# Nanobody replacements against a RelE family toxin

The target is a type II toxin-antitoxin system RelE family toxin from Cyanophyceae, or possibly one domain of it: MTYTLQIPKTVQKQLQKISEPFHGQIIENLQQLKNDPRFGNAIKLKGSEGYRLRVGNYRILYDINDTEETITLRRIAHRREVYRSP

The starting binder is a nanobody (VHH): QVQLVESGGSLVQPGGSLRLSCAASGRTLSLVIMGWFRQAPGKEREFVAAINLLEDTTNYADSAKGRFTLSRDNTKNTVYLQMNSLKPDDTAVYYCAASLGFYSGSRAKDYDYWGQGTQVTVSS

The site lies near the target's N terminus, where a strand containing Leu5 sits beside a helical surface that includes Ile27, Glu28, Gln31 and Lys34. All three of the binder's CDR loops reach it. Residues are numbered sequentially along each chain, without an antibody numbering scheme, and replacements are always in the binder. The structures and outcomes here all come from computation, and none has been measured.

## Variant 1: L29I/E55K

The starting design is the first running best. Its Leu29 (CDR1) rests against target Glu28, while Glu55 (CDR2) touches target Ile7 and hydrogen-bonds to its backbone.

Predicted affinity falls. Both new side chains keep their neighbors, but Lys55 makes no hydrogen bond, and binder Val32 loses touch with target Ile27. Lysine cannot accept a hydrogen bond as glutamate can, which may account for part of the drop.

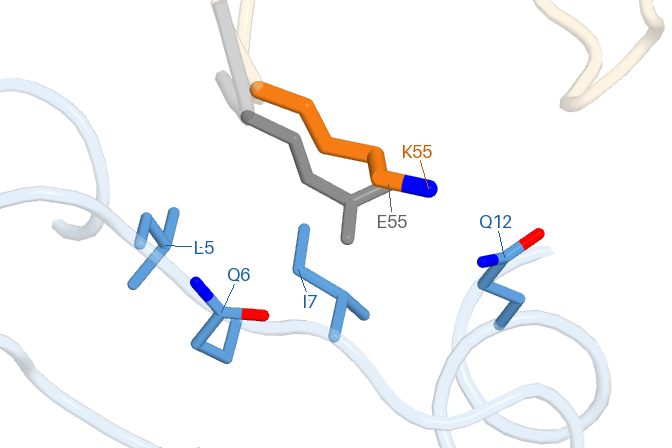
E55K beside target Leu5, Gln6, Ile7 and Gln12, with the old side chain gray, the new one orange and target residues blue. Each close-up shows one of several predicted models, with close polar atoms joined by dashes; a bond that most other predictions lack is treated as absent in the text.

## Variant 2: L53P/D56E

Both CDR2 residues engage target Lys34, Leu53 through a backbone hydrogen bond and Asp56 through a salt bridge.

The variant is far inferior by the score, and its placement on the target is uncertain. Proline may distort the loop, or glutamate may be too long for the salt bridge, but there are no reliable contacts to check.

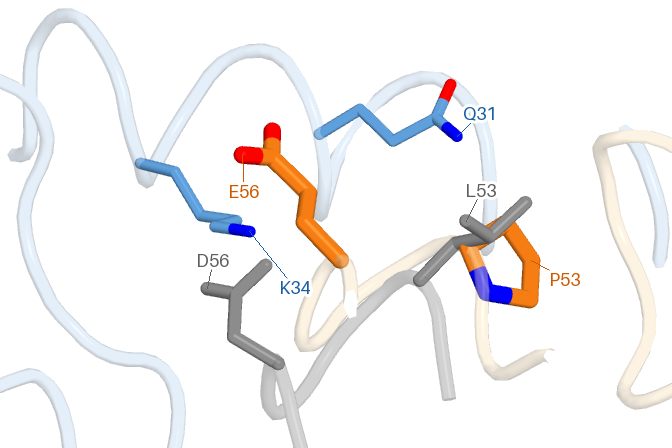
L53P/D56E near target Gln31 and Lys34.

## Variant 3: S30G/L54Q

Binder Ser30 hydrogen-bonds to target Glu28. Binder Leu54 nestles among the target's Leu5, Ile7, Ile27, Leu30 and Gln31, and its backbone bonds to Lys34.

Predicted affinity falls sharply, and no dependable binding mode emerges. Putting a polar amide in that largely hydrophobic pocket is a plausible cause, although the serine hydroxyl is gone too.

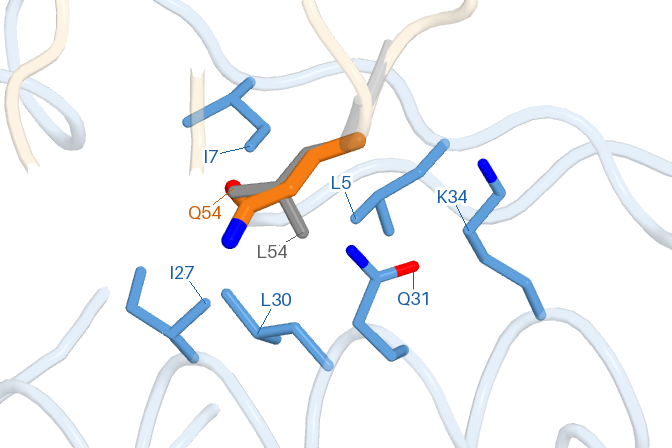
L54Q, overlaid on the earlier design's pose, with target Leu5, Ile7, Ile27, Leu30, Gln31 and Lys34.

## Variant 4: V32Y/D56E

Val32 in CDR1 makes a nonpolar contact with target Ile27, and binder Asp56 pairs with target Lys34.

By the score this is far inferior, and the complex cannot be modelled with confidence. Tyrosine may be too bulky for valine's space. D56E also appears in variant 2, which makes it a suspect, though it is not tested alone.

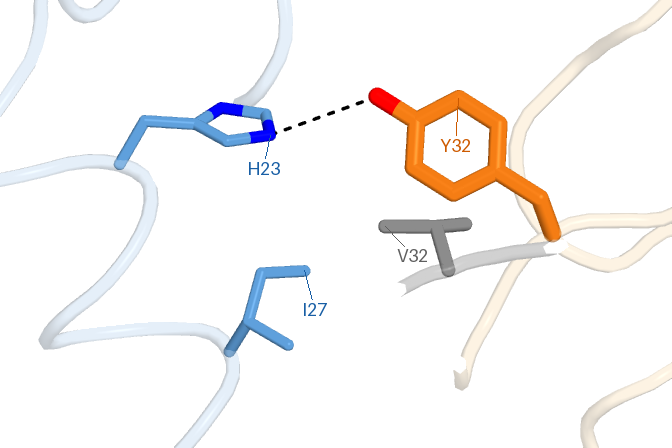
V32Y with target His23 and Ile27.

## Variant 5: L29S/L100R

Binder Leu29 lies against the acidic target Glu28, and Leu100 in CDR3 only grazes target His23.

Predicted affinity rises, and this becomes the running best. Ser29 keeps the contact with Glu28 and adds a hydrogen bond, while Arg100 forms a salt bridge with target Glu20. Each swaps a leucine for a group that complements a carboxylate, so either could supply the gain.

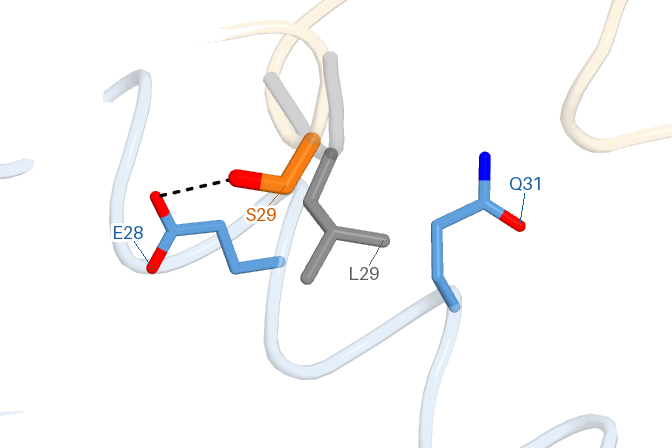
L29S with target Glu28 and Gln31.

## Variant 6: S29D/F102W

Binder Ser29 hydrogen-bonds to target Glu28. Phe102 in CDR3 contacts the target's Ile7, Gln12, Leu15 and Ile27, with a backbone bond to Gln16.

This pair is inferior by the score. Asp29 still touches Glu28, but the hydrogen bond is gone and one acid now neighbors another. Trp102 covers the same patch and also leans on Gln16, without the backbone bond. The lost polar contacts may outweigh anything the larger ring offers.

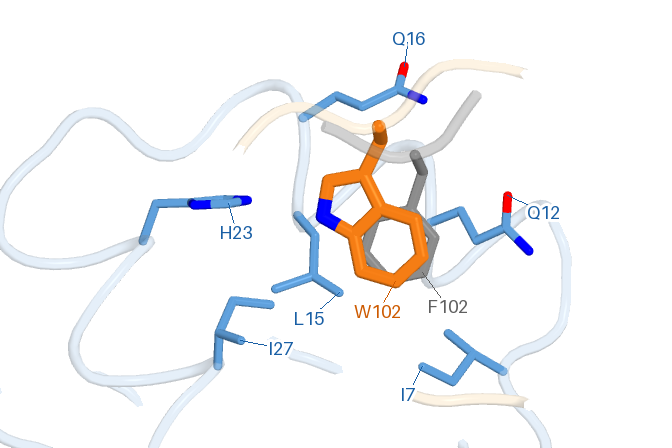
F102W with target Ile7, Gln12, Leu15, Gln16, His23 and Ile27.

## Variant 7: L53Q/D56Q

The backbone of binder Leu53 and the carboxylate of Asp56 both hold target Lys34.

A large fall in predicted affinity follows. Gln53 preserves the backbone bond, but neutral Gln56 hardly reaches the lysine. The lost salt bridge is the likeliest cost, even though an unfavorable approach between Lys34 and the binder's framework Arg72 disappears as well.

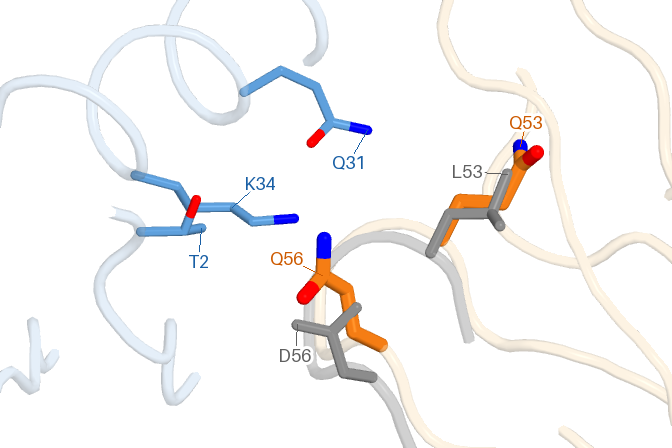
L53Q/D56Q with target Thr2, Gln31 and Lys34.

## Variant 8: G101Y/F102M

Gly101 in CDR3 has no consistent partner. Its neighbor Phe102 covers the target patch around Ile7, Gln12, Leu15 and Ile27.

The variant is superior by the score and takes over as the running best, still carrying L29S/L100R. Tyr101 lies against target His23 and hydrogen-bonds to Glu20. Met102 keeps Ile7, Gln12 and the backbone bond to Gln16, but gives up Leu15 and Ile27. The backbone of binder Leu31 also gains a bond to target Gln31. Filling an unused position with tyrosine is an attractive explanation, though methionine may contribute.

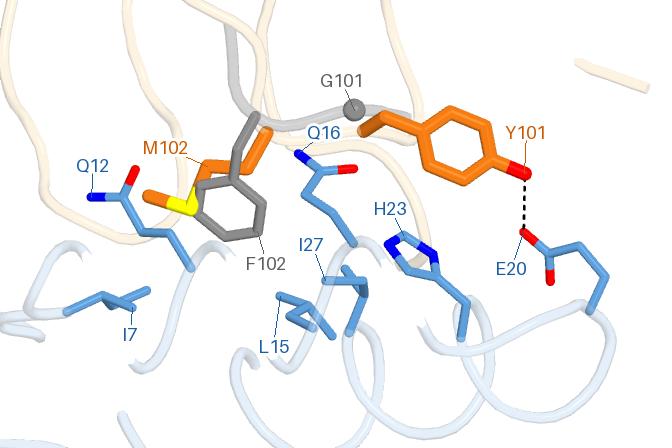
G101Y/F102M with target Ile7, Gln12, Gln16, Glu20 and His23.

## Variant 9: S30E/L54M

Binder Ser30 now rests against target Glu28, and Leu54 sits among target Leu5, Ile7, Leu30 and Gln31.

Predicted affinity falls a long way. Glu30 reaches target Gly24 but brings its negative charge close to Glu28. Met54 stays in the pocket, trading Ile7 for Ile27. Charge repulsion and a poorer pocket fit could both be involved.

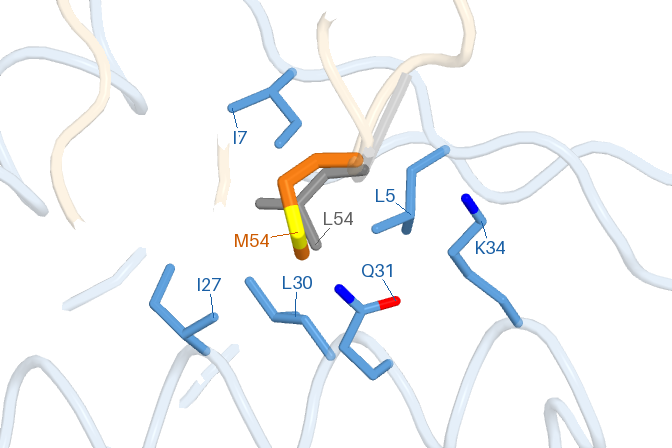
L54M with target Leu5, Ile7, Ile27, Leu30 and Gln31.

## Variant 10: S29T/L54I

Binder Ser29 donates a hydrogen bond to target Glu28, while Leu54 occupies the pocket beside target Leu5 and Leu30.

These conservative replacements prove far inferior by the score. Thr29 retains serine's contacts, but Ile54 loses Leu5 and Leu30, and binder Leu31 no longer bonds to target Gln31. Isoleucine branches closer to the backbone than leucine, so the pocket probably selects for shape as well as hydrophobicity.

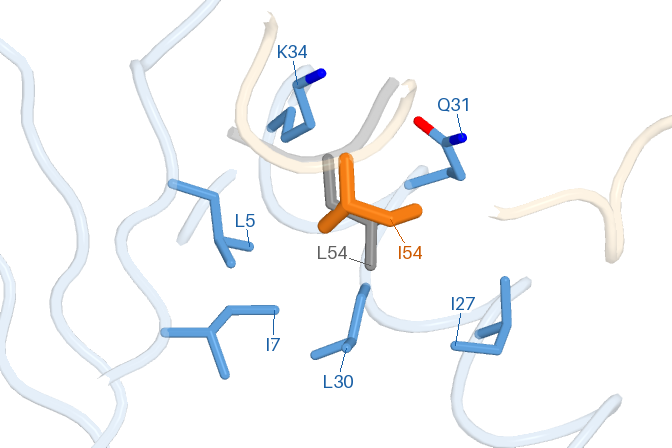
L54I with target Leu5, Ile7, Leu30 and Gln31.

## Variant 11: L31Y/E55D

Binder Leu31 bonds through its backbone to target Gln31. Binder Glu55 lies along target Ile7 and hydrogen-bonds to its main chain.

Predicted affinity drops steeply. Both bonds vanish, leaving Tyr31 just brushing target Ile27 and Asp55 just brushing Leu5. Binder Tyr101 also loses its bond to Glu20. Aspartate seems too short to stand in for glutamate, and the new ring may shift CDR1.

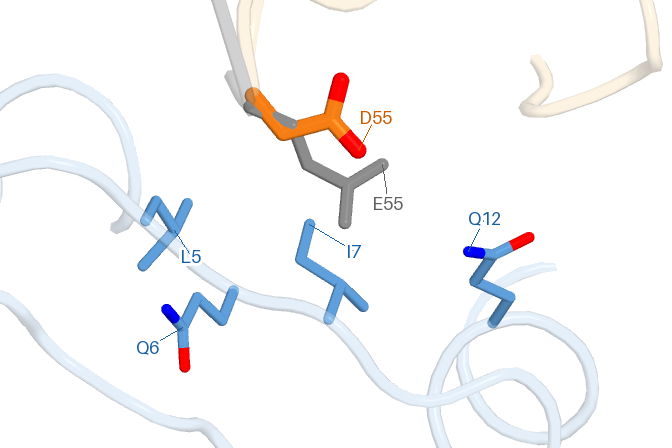
E55D with target Leu5, Gln6, Ile7 and Gln12.

## Variant 12: E55L/Y101V

Binder Glu55 bonds to the backbone of target Ile7, and Tyr101 engages target Glu20 and His23.

The result is far inferior by the score. Leu55 touches Ile7 without a hydrogen bond, Val101 scarcely meets His23, and binder Met102 loses Ile7. Binder Ser30 picks up target Gly24 and Ile27, but that apparently cannot make up for the missing polar links.

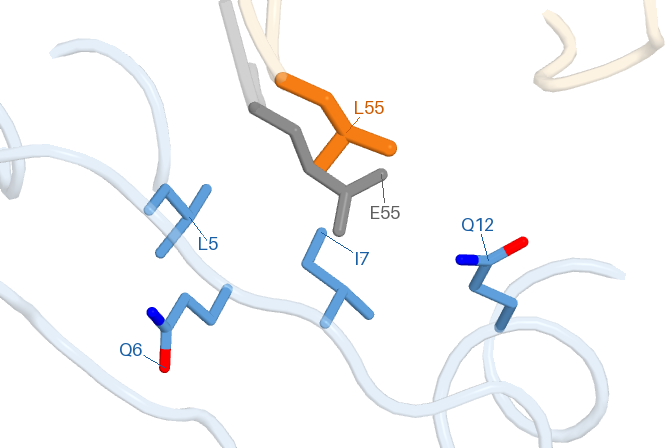
E55L with target Leu5, Gln6, Ile7 and Gln12.

## Variant 13: S29R/S30N

Both CDR1 serines touch target Glu28, and Ser29 hydrogen-bonds to it.

Predicted affinity is essentially unchanged, so variant 8 remains the running best. Arg29 lies against Glu28 without forming a salt bridge, and Asn30 moves over to target Gly24 and Ile27. The serine hydrogen bond may be dispensable, or the new contacts may offset its loss.

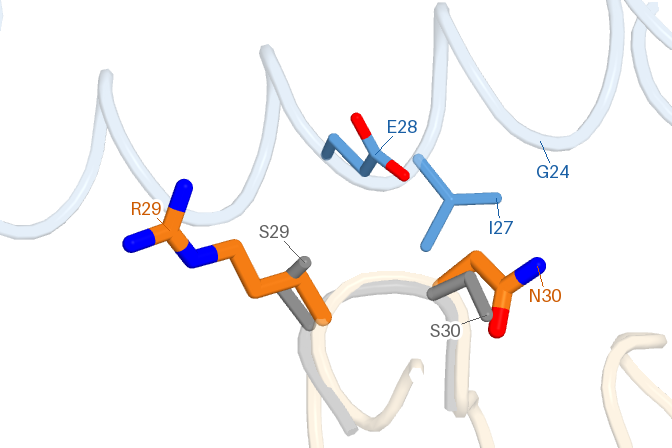
S29R/S30N with target Gly24, Ile27 and Glu28.

## Variant 14: E55T/Y101G

Binder Glu55 links to the main chain of target Ile7, while Tyr101 spans target Glu20 and His23.

Here predicted affinity falls. Thr55 keeps contact with Ile7 but not the hydrogen bond, and Gly101 has no lasting partner. Binder Ser30 gains target Gly24 and Leu54 regains Ile27. The same side-chain bonds are missing as in variant 12, suggesting that at least one matters, though the contacts do not explain why this fall is smaller.

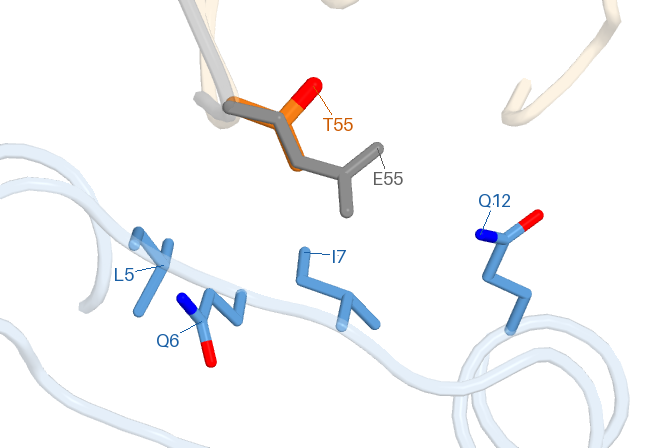
E55T with target Leu5, Gln6, Ile7 and Gln12.

## Variant 15: S29G/S30I

Binder Ser29 and Ser30 again start out against target Glu28, with Ser29 supplying the hydrogen bond.

Superior by the score, this variant becomes the running best and retains Arg100, Tyr101 and Met102. Gly29 only skims the target, while Ile30 lies against Gly24 and Glu28. Binder Asp56 gains a hydrogen bond to target Thr4. A helical glycine leaves an exposed flat spot that isoleucine may cover well, and the flexibility of Gly29 may help the loop settle.

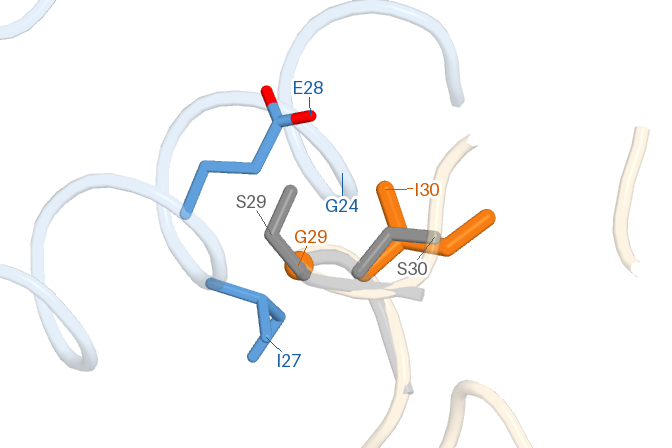
S29G/S30I with target Gly24, Ile27 and Glu28.

## Variant 16: I30H/D56L

Binder Ile30 covers target Gly24 and Glu28. Binder Asp56 bonds to target Thr4 and pairs with Lys34.

There is a large fall in predicted affinity. His30 keeps the same neighbors, but Leu56 loses both polar interactions, and a main-chain hydrogen bond between binder Leu54 and target Leu5 disappears. As in variant 7, removing the aspartate looks like the main cost.

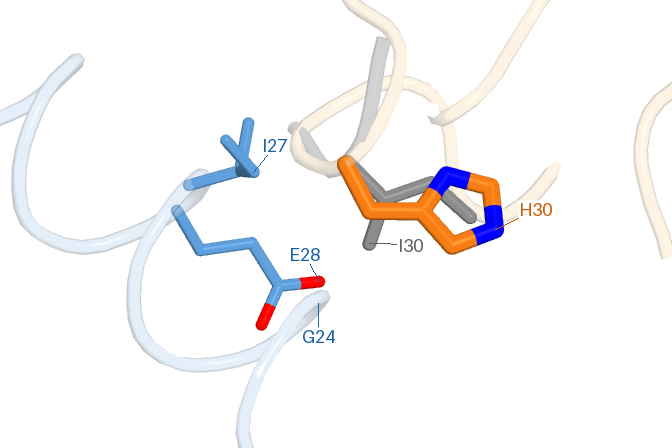
I30H with target Gly24, Ile27 and Glu28.

## Variant 17: G29V/L54T

Binder Gly29 lightly touches target Ile27, Glu28 and Gln31. Binder Leu54 fills its pocket and makes backbone bonds to target Leu5 and Lys34.

This one is far inferior by the score, with no trustworthy model of the complex. Threonine is probably too short and polar for the pocket, and valine may also restrict CDR1.

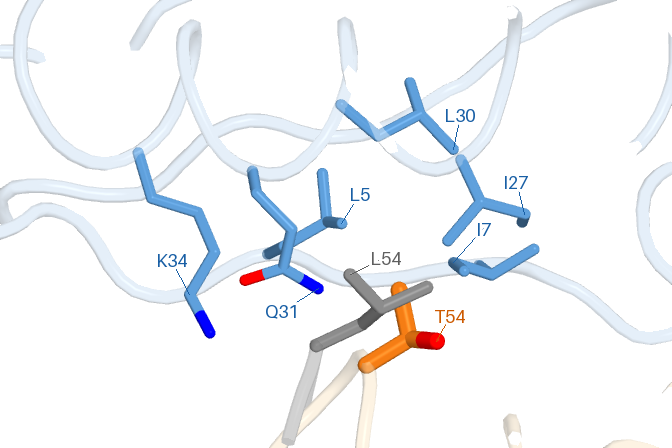
L54T with target Leu5, Ile7, Ile27, Leu30, Gln31 and Lys34.

## Variant 18: L54Y/R100N

Binder Leu54 holds the pocket between the target's strand and helix, and Arg100 forms a salt bridge with target Glu20.

Predicted affinity falls markedly. Tyr54 still touches Leu5, Ile7 and Leu30 and bonds to the backbone of target Ile27, but the main-chain bonds to Leu5 and Lys34 are gone. Asn100 trades the salt bridge for hydrogen bonds to Glu20 and His23. Binder Leu31, Glu55 and Asp56 all lose contacts, suggesting that the large ring displaces its surroundings.

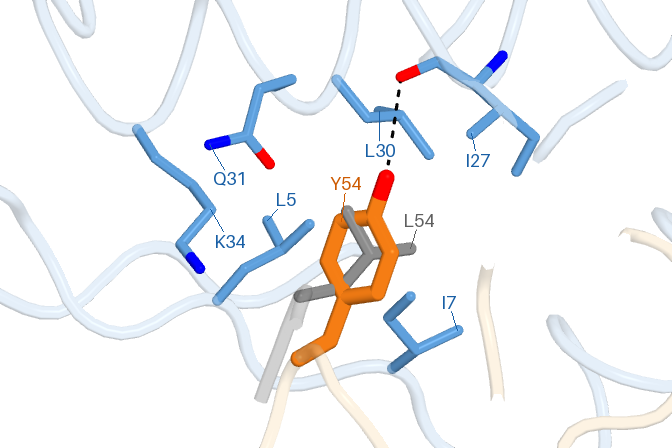
L54Y with target Leu5, Ile7, Ile27, Leu30, Gln31 and Lys34.

## Variant 19: L54A/Y101D

Binder Leu54 sits among target Leu5, Ile7, Leu30 and Gln31, and Tyr101 meets target Glu20 and His23.

The score marks this variant as far inferior, and its docking is unreliable. Alanine would leave much of the pocket empty, while aspartate would put a negative charge near Glu20. Either could be damaging.

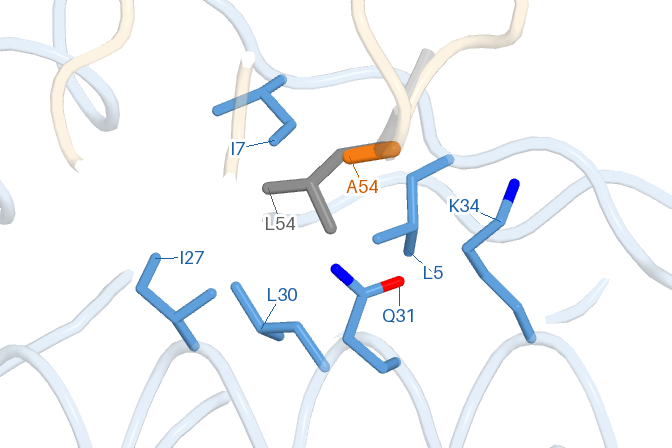
L54A, overlaid on the earlier design's pose, with target Leu5, Ile7, Ile27, Leu30, Gln31 and Lys34.

## What this target wants from a binder

The overall best is variant 15, which carries L29G/S30I/L100R/G101Y/F102M relative to the start. Its predicted affinity is far higher than the starting design's, and its interface is modelled with confidence.

Its sequence is: QVQLVESGGSLVQPGGSLRLSCAASGRTGILVIMGWFRQAPGKEREFVAAINLLEDTTNYADSAKGRFTLSRDNTKNTVYLQMNSLKPDDTAVYYCAASRYMYSGSRAKDYDYWGQGTQVTVSS

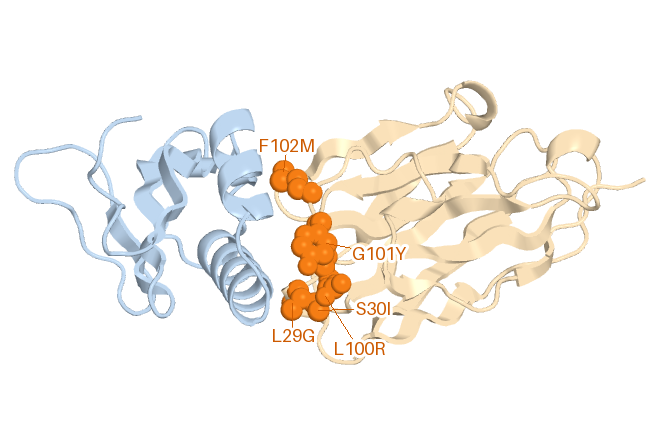
The whole final complex, with the target pale blue, the binder pale orange and the side chains that differ from the start as orange spheres.

Every variant changes two positions, so the preference at any one is an inference. The predictions favor keeping the CDR2 core intact: leucine at 54 for the pocket formed by target Leu5, Ile7, Leu30 and Gln31, glutamate at 55 to reach the Ile7 backbone, and aspartate at 56 for Thr4 and Lys34. Every variant that alters this core is inferior by the score, even with a close chemical relative.

In CDR3, the predictions favor arginine at 100 to pair with target Glu20, and tyrosine at 101 to bond to that acid while resting on His23. Methionine at 102 serves against target Ile7 and Gln12, though its advantage over phenylalanine is not isolated.

In CDR1, they favor a small residue at 29 and isoleucine at 30 over target Gly24, though other pairs are tolerated. Binder Arg27 keeps its salt bridge to target Glu28, Leu31 its backbone bond to Gln31, and Val32 its contact with Ile27. The predictions argue against acids facing target Glu20 or Glu28, bulky rings at binder positions 31 and 32, and any change to the shape of Leu54 or the length and charge of Glu55 and Asp56.